The target is an ImpE protein superfamily protein from Pseudomonadota.

Target sequence: MTNRSESPQPSDPRDAMLRDALRAQSFEEIKARTAEAVRKRPSDTRERWLLFQLLCIDGAWERALKQLQTWAGLEPQGEARAQLHRGLIRCEMFRADVFAGKRTPGFIDAQPAWVDTLLQANAKLGAGDVAAADTLREAAFHCAPVTRGESAEMGSFAWLTDSDTRLGPIFEIAVAGGYRWIPFEQLKSITFTPAGTLTDLVWRPVTALMLDATVLRGYAPTRYSGSENGATAIRLASETTWRDIGTTNVVALGQRTWTTDQGDWGMLQIGGCRFTGESDDAAS

Starting binder sequence: MSRRGEELAYREAREHFERFFRRAGRPGDHSVPVMALMLQRRLEARYGLSSREAARIMKRAFEEVFRELPRRERRRLRELYRRMLRVLDRLAR

Predicted starting complex, target first:
């Protein structure tokens, strides 16, 4: 179900032009111009929705929620879409707490022991004990199953991992109002909805198929937690940066970047992937 | 562990690192530790190597591929090279 306002005019070329204009203009100038338009025409739900999206990119969650509340009061049948985005924003706040070491992520299936070890590594990293974090992360990833698969964009791969080592072979998802981690070993496939709105720079609609055939329809964070505090290119998910801490710890900002034995791909470049199981070489 | 298995592991590691350097656009833009651990696990499983053996083969392959790069590329990728070596040295202990 789409939550987007429709125009009787032709579609995708305008969306592409808007995205290009955003990159060609100051993000702050466009945000300010949109906020002014909303002040001059308070009942213009299209401009208010645009402002909401820009505030989400900016990570201005309280301001975004205020615009969303007013928008829902003006938009016919807008409450379901408002509830969805309130939930997504709540998940972003919870997610930030997870990476700050204040909370544990949710799960779908029973978490493997190596995930517990990884969480311990992340806690040690947050506490500044880099040597302990290195030891725990190495132990966790040595126990993590290698996940073989394929993708139209990434080709055939012997393994897939997030480039941020706080995650490694783990997929983040907001589903059923909760922020959850799903180790790739528990997934059969991941399918993203094609990009179509500015909020795709923050959350991509996704369908995850579990090994037990459970279908999860939710939203995958497009950016790493904390990106909203970065430079404009980081906030717009137009680039990714990595910071090394010790030997094994890599913390990323900007667009989520996945790594395989064949290369690197930004999450916005990917339509999805299918996993063919744990990596067992047929020749062995 | 056979010499044939070690030679095949070395060739696979070389191919991996050749791709790695071709795609390296900026120092620090890849998850070096996760990539190294995943390749190590693959070499262990496919060729029957111990963790230490796989890491030593990877280090040899990595150093040789880097030395084969043009001088301009070696300068550009120097920090990425050091980052991977720190990981490989840790894994080879």
């Amino acid at each position: 179900m789409t939550n987007r306002s429709e125009s009787p005019q032709p579609s995708d070329p305008r969306d592409a032009m808007l995205r290009d204009a955003l990159r060609a203009q100051s993000f702050e100038e466009i945000k300010a111009r949109t906020a002014e338009a909303v002040r001059k025409r308070p009942s213009d739900t299209r401009e208010r929705w645009l402002l909401f999206q820009l505030l989400c990119i900016d990570g201005a969650w309280e301001r975004a929620l205020k615009q969303l509340q007013t928008w829902a009061g003006l938009e016919p049948q807008g409450e379901a879409r408002a509830q969805l985005h309130r939930g997504l924003i709540r998940c972003e706040m919870f997610r930030a707490d997870v990476f700050a070491g204040k909370r544990t992520p949710g799960f779908i299936d029973a978490q493997p022991a190596w995930v517990d070890t990884l969480l311990q590594a992340n806690a040690k990293l947050g506490a500044g004990d880099v040597a302990a974090a290195d030891t725990l992360r190495e132990a966790a990833f040595h126990c993590a199953p290698v996940t073989r698969g394929e993708s139209a964009e990434m080709g055939s791969f012997a393994w897939l991992t997030d480039s941020d080592t706080r995650l490694g072979p783990i997929f983040e998802i907001a589903v059923a109002g909760g922020y959850r981690w799903i180790p790739f070993e528990q997934l059969k496939s991941i399918t993203f909805t094609p990009a179509g709105t500015l909020t795709d720079l923050v959350w991509r609609p996704v369908t995850a198929l579990m090994l037990d055939a459970t279908v999860l329809r939710g939203y995958a964070p497009t950016r790493y937690s904390g990106s909203e505090n970065g430079a404009t290119a980081i906030r717009l998910a137009s680039e990714t940066t990595w910071r090394d801490i010790g030997t094994t710890n890599v913390v990323a900002l900007g667009q989520r970047t996945w790594t395989t034995d064949q290369g690197d791909w930004g999450m916005l470049q990917i339509g999805g992937c299918r996993f063919t199981g744990e990596s067992d070489d047929a020749a062995s | 562990m056979s010499r044939r298995g070690e030679e095949l592991a070395y060739r696979e590691a070389r191919e991996h690192f050749e791709r790695f350097f071709r795609r390296a656009g900026r120092p620090g833009d890849h998850s070096v530790p996760v990539m190294a651990l995943m390749l190590q696990r693959r070499l262990e499983a496919r060729y029957g190597l111990s963790s230490r053996e796989a890491a030593r083969i990877m280090k040899r392959a990595f150093e040789e591929v880097f030395r084969e790069l043009p001088r301009r590329e070696r300068r550009r990728l120097r920090e990425l090279y050091r980052r991977m070596l720190r990981v490989l040295d840790r894994l080879a202990r």

All structures and outcomes here are computed predictions, with no experimental measurement behind them.

## Trial 1: Position 33

The replacement p.Pro33Gln was predicted to be severely damaging relative to the reference, the best design so far, which here was the starting binder. Pro33, early in binder helix 2, had rested against the target's Thr248 and Val250. With glutamine, the binder could not be placed reliably. A flexible polar chain may be a poor substitute for a compact ring on this patch.

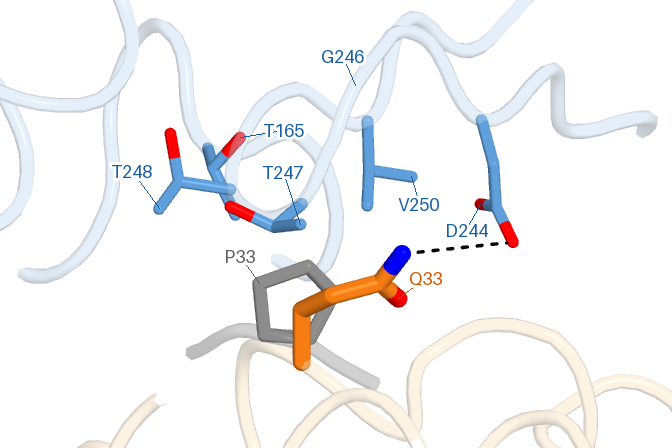
The p.Pro33Gln site near target Thr248 and Val250, with the old side chain gray, the new one orange and target residues blue. The close-ups each come from a single predicted structure, whose polar contacts are dashed; a bond that most other predictions lack is treated as absent in the text.

## Trial 2: Positions 28, 30 and 39

Together, p.Gly28Ser + p.His30Tyr + p.Leu39Phe were predicted to be damaging. The binder's loop residue His30 had hydrogen-bonded to target Asp264, while Gly28 and Leu39 only grazed target Trp242 and Trp159, respectively. All three side chains grew, so crowding is conceivable, but the binding mode became uncertain and no single replacement could be blamed.

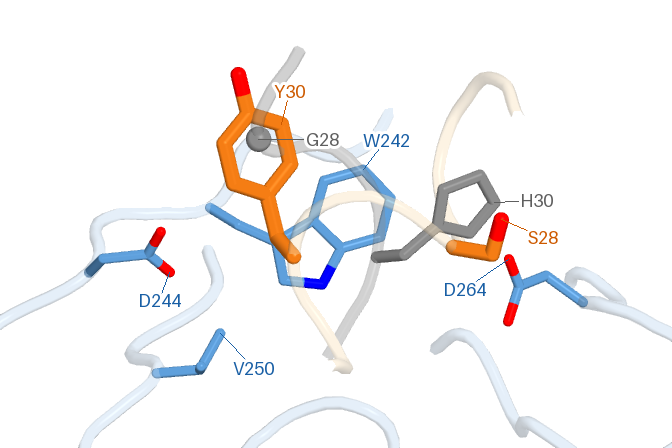
The replacements p.Gly28Ser and p.His30Tyr near target Trp242 and Asp264.

## Trial 3: Positions 29, 38 and 41

Heavy damage was predicted for p.Asp29Val + p.Met38Thr + p.Arg41Leu. In the reference, binder Asp29 lay against target Trp242, Met38 against target Trp159 and Pro169, and Arg41 hydrogen-bonded to the backbone of target His142. No dependable arrangement emerged afterward. Threonine lacks methionine's reach and leucine's side chain cannot donate a hydrogen bond, either of which might have mattered.

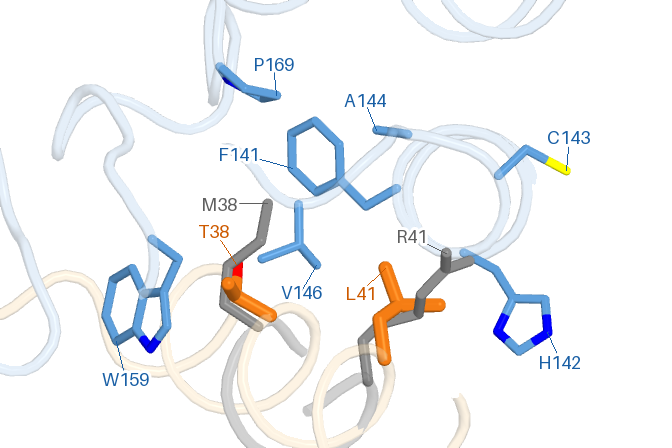
The replacements p.Met38Thr and p.Arg41Leu with target Phe141, His142, Trp159 and Pro169.

## Trial 4: Positions 28, 33 and 86

The set p.Gly28Ala + p.Pro33Leu + p.Arg86Glu was predicted to be very damaging, and the binder's placement became unclear. Besides removing the proline from target Thr248 and Val250, it altered two marginal contacts. Binder Arg86, in helix 4, had brushed target Asp244 and Thr247, so a glutamate there could have met charge repulsion.

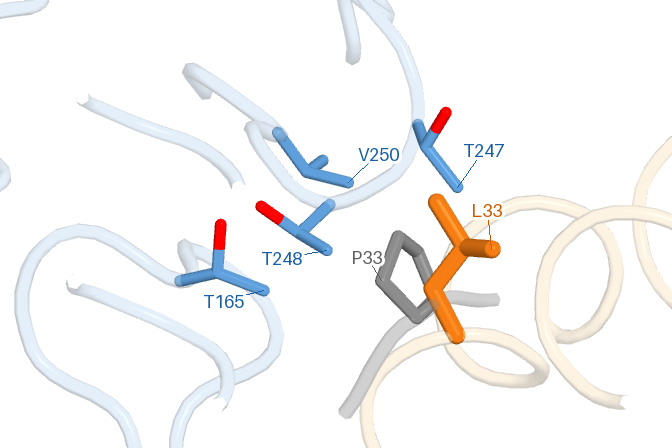
The p.Pro33Leu site beside target Thr247, Thr248 and Val250.

## Trial 5: Position 33

On its own, p.Pro33Ser was predicted to be damaging. Serine is small and unlikely to crowd target Thr248 and Val250, yet the model found no convincing complex. This suggests that proline supplied more than a small size, perhaps nonpolar surface or backbone rigidity.

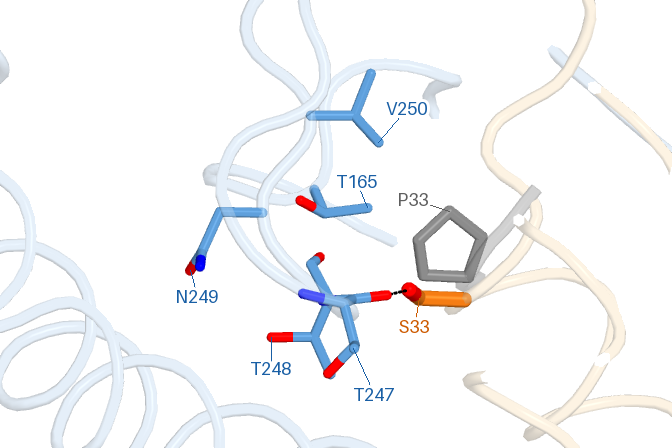
The p.Pro33Ser site facing target Thr248 and Val250.

## Trial 6: Positions 33, 41 and 45

For p.Pro33Tyr + p.Arg41Glu + p.Ala45Leu, the prediction was severe damage. Along binder helix 2, a bulky ring replaced the proline, an acid replaced the hydrogen-bond donor to the backbone of target His142, and a larger group replaced the alanine skimming target Asp281. The resulting structure was too uncertain to separate these effects.

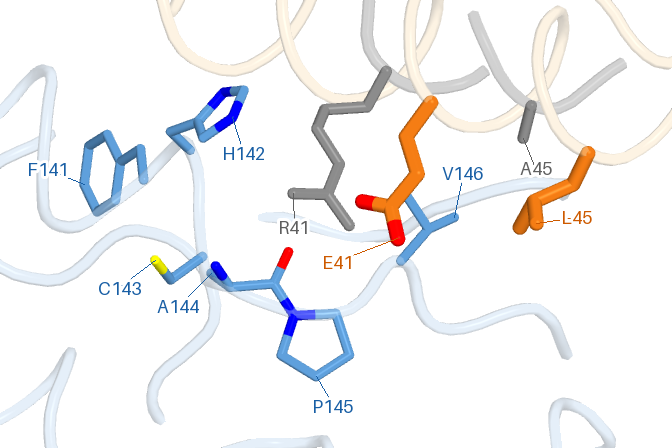
The replacements p.Arg41Glu and p.Ala45Leu near target His142 and Val146.

## Trial 7: Position 19

The replacement p.Arg19His was predicted to be tolerated, ranking about level with the reference, and was not kept. Arg19, in binder helix 1, had hydrogen-bonded to the backbone of target Asp261. Histidine bonded to the backbone of neighboring Gln262 instead, while binder Arg23 lost its own bond there. This target loop apparently accepts more than one arrangement of donors.

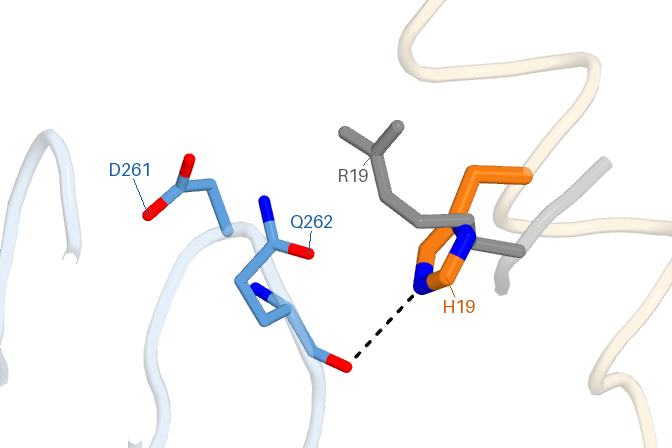
The p.Arg19His site beside target Asp261 and Gln262.

## Trial 8: Positions 37, 41 and 91

Combining p.Leu37Ile + p.Arg41His + p.Leu91Met was predicted to be highly damaging. Both binder leucines had leaned on target Glu138, and Leu37 also on Phe141. Their replacements stayed hydrophobic but changed shape, while histidine may have been too short to reach the backbone of target His142. Without a trustworthy complex, the cause remained open.

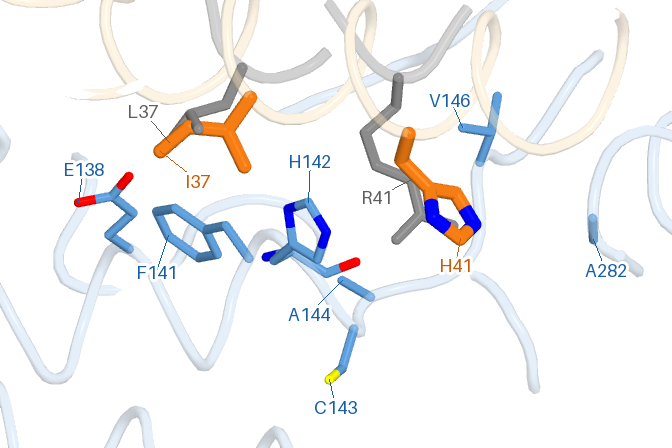
The replacements p.Leu37Ile and p.Arg41His near target Glu138, Phe141 and His142.

## Trial 9: Position 90

The swap p.Arg90Lys was predicted to be damaging. From binder helix 4, Arg90 had formed a salt bridge with target Glu138, hydrogen-bonded to Thr135 and touched Thr247. Lysine preserved the charge, but the binder no longer docked convincingly. Arginine's broad guanidinium group is probably better at serving several partners at once.

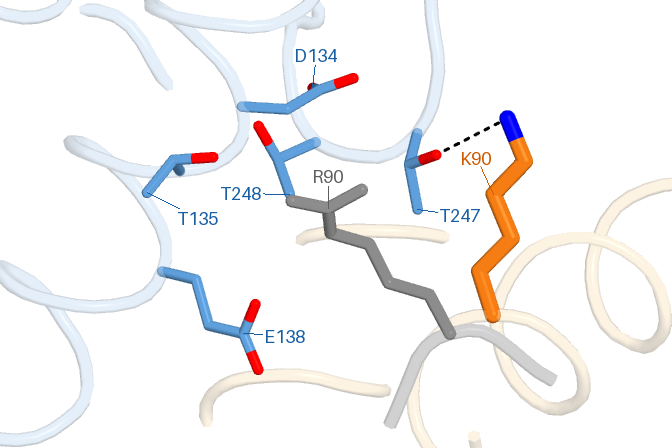
The p.Arg90Lys site among target Thr135, Glu138 and Thr247.

## Trial 10: Position 33

Taken alone, p.Pro33Leu was predicted to be damaging and left the binding mode unresolved. Leucine offered nonpolar surface to target Thr248 and Val250, so hydrophobicity was evidently insufficient. Alongside the glutamine and serine results, this points to proline's particular shape or its restraint of the binder backbone.

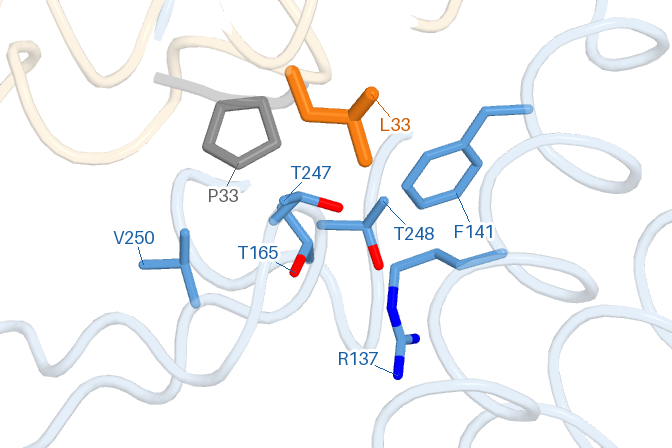
The p.Pro33Leu site with target Phe141, Thr248 and Val250.

## Trial 11: Position 41

The replacement p.Arg41Lys was predicted to be advantageous and gave a new reference. Binder Lys41 preserved arginine's contact with target His142, including the backbone hydrogen bond, and also reached target Val146. A slimmer chain that still ends in a donor may fit this spot more comfortably.

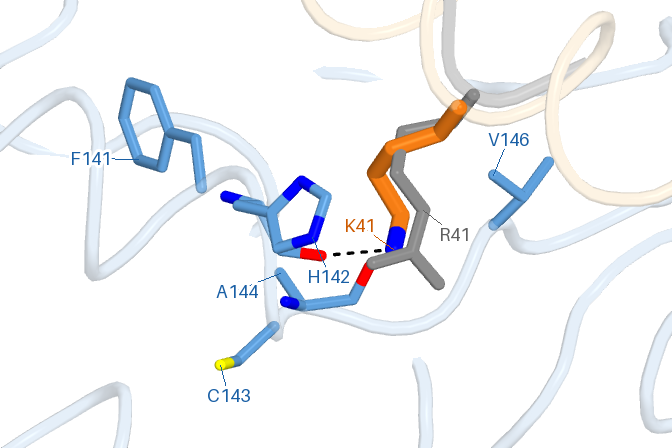
The p.Arg41Lys site next to target His142 and Val146.

## Trial 12: Positions 19, 23 and 44

With Lys41 in place, p.Arg19Gln + p.Arg23Leu + p.Glu44Val was predicted to be strongly damaging. The binder's arginines had rested on target Gln262 and Gly263, while Glu44 only brushed target His142. Removing positive charge beside an acidic stretch of the target may have hurt, although the uncertain complex did not show which replacement mattered.

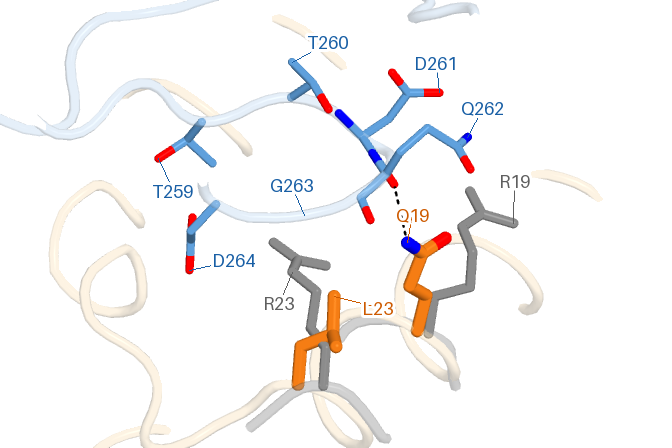
The replacements p.Arg19Gln and p.Arg23Leu along target Asp261, Gln262 and Gly263.

## Trial 13: Position 35

A large advantage was predicted for p.Met35Arg, and this design became the reference. In binder helix 2, arginine maintained methionine's contact with target Trp159 and added a hydrogen bond to the backbone of target Thr260. Its long stem and polar tip seem suited to a site with both aromatic and polar partners. Binder Val34 also reached Trp159, and Lys41 bonded to the backbone of target Phe141, although some contacts elsewhere were lost.

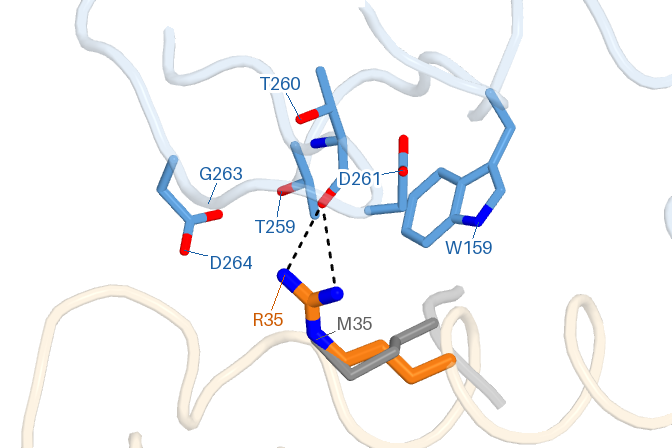
The p.Met35Arg site near target Trp159, Thr260 and Asp264.

## Trial 14: Position 30

By itself, p.His30Lys was predicted to be severely damaging, and it was dropped. Binder His30 had nestled against target Ser163, Trp242 and Asp264, hydrogen-bonding to the last. Lysine made only a salt bridge with Asp264, and the new contacts of binder Val34 and Lys41 disappeared. In this setting, the charge pair and renewed hydrogen bonds from helix 1 apparently did not compensate.

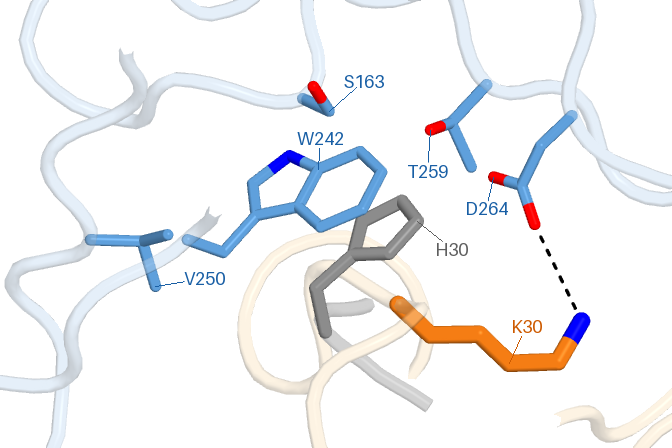
The p.His30Lys site among target Ser163, Trp242 and Asp264.

## Trial 15: Position 45

The prediction for p.Ala45Glu was also one of severe damage. Binder Ala45 had sat against target Asp281, whereas glutamate left that contact and merely skimmed target Val146. Extra bulk or repulsion between the acids could explain this. Binder His30 and Lys41 also lost hydrogen bonds to target Asp264 and Phe141, respectively, while helix 1 regained bonds of its own.

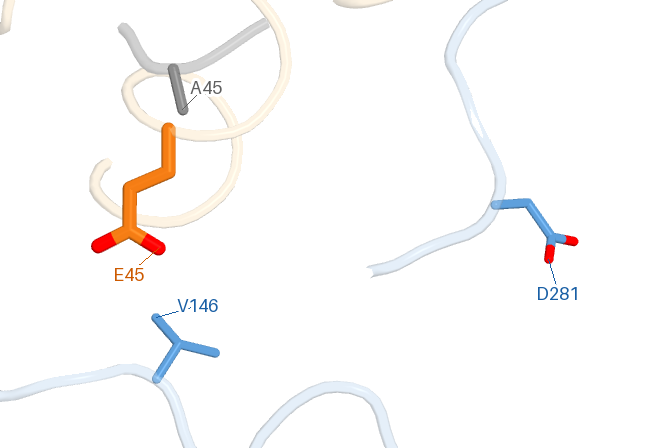
The p.Ala45Glu site near target Val146 and Asp281.

## Trial 16: Positions 30, 42 and 44

The combination p.His30Lys + p.Arg42His + p.Glu44Met was predicted to be advantageous and was kept. Binder Lys30 again formed a salt bridge with target Asp264. His42 settled against target Trp159, where Arg42 had lacked a steady partner, and Met44 gave up glutamate's hydrogen bond to target His142. The binder shifted, bringing its His16 onto target Trp159 and Asp261 as its Val34 and Arg35 left Trp159. Since Lys30 alone was damaging, the gain presumably depended on one or both accompanying replacements.

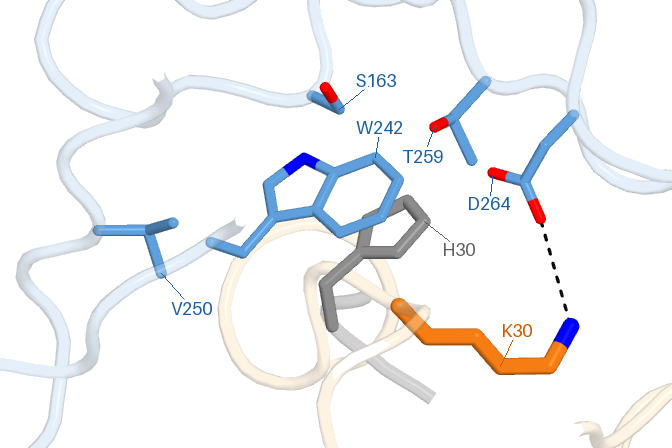
The p.His30Lys part of the combination, with target Ser163, Trp242 and Asp264.

## What the predictions favor

The best design carried p.His30Lys + p.Met35Arg + p.Arg41Lys + p.Arg42His + p.Glu44Met. It ranked far above the start, with a confidently predicted interface.

Final binder sequence: MSRRGEELAYREAREHFERFFRRAGRPGDKSVPVRALMLQKHLMARYGLSSREAARIMKRAFEEVFRELPRRERRRLRELYRRMLRVLDRLAR

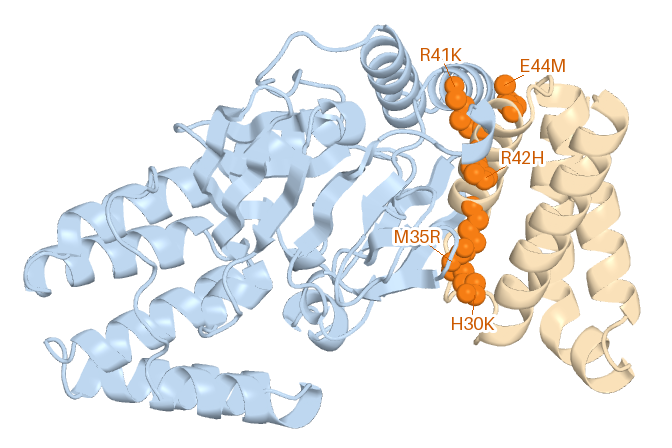
The whole final complex, with the target pale blue, the binder pale orange and side chains that differ from the start as orange spheres.

The predictions favor a nonpolar center on binder helix 2: proline at 33 against target Thr248 and Val250, with Val34, Leu37 and Met38 around target Phe141. Binder His16, Met38 and His42 cover target Trp159. Of these positions, only 33 was tested alone.

Around that center, the models favor well-matched hydrogen-bond donors. Binder Arg35 reaches target Thr260 and Asp264, Lys41 meets target His142 and Val146, and Arg90 links target Thr135 and Glu138. Binder Arg83 pairs with target Asp244, while Arg19 and Arg23 hold the backbone of target Asp261 and Gln262, with histidine tolerated at 19.

They argue against replacing binder Pro33, putting glutamate at 45, or introducing Lys30 without its accompanying replacements. Arginine and lysine should not be treated as interchangeable: the predictions preferred lysine at 41 and arginine at 90.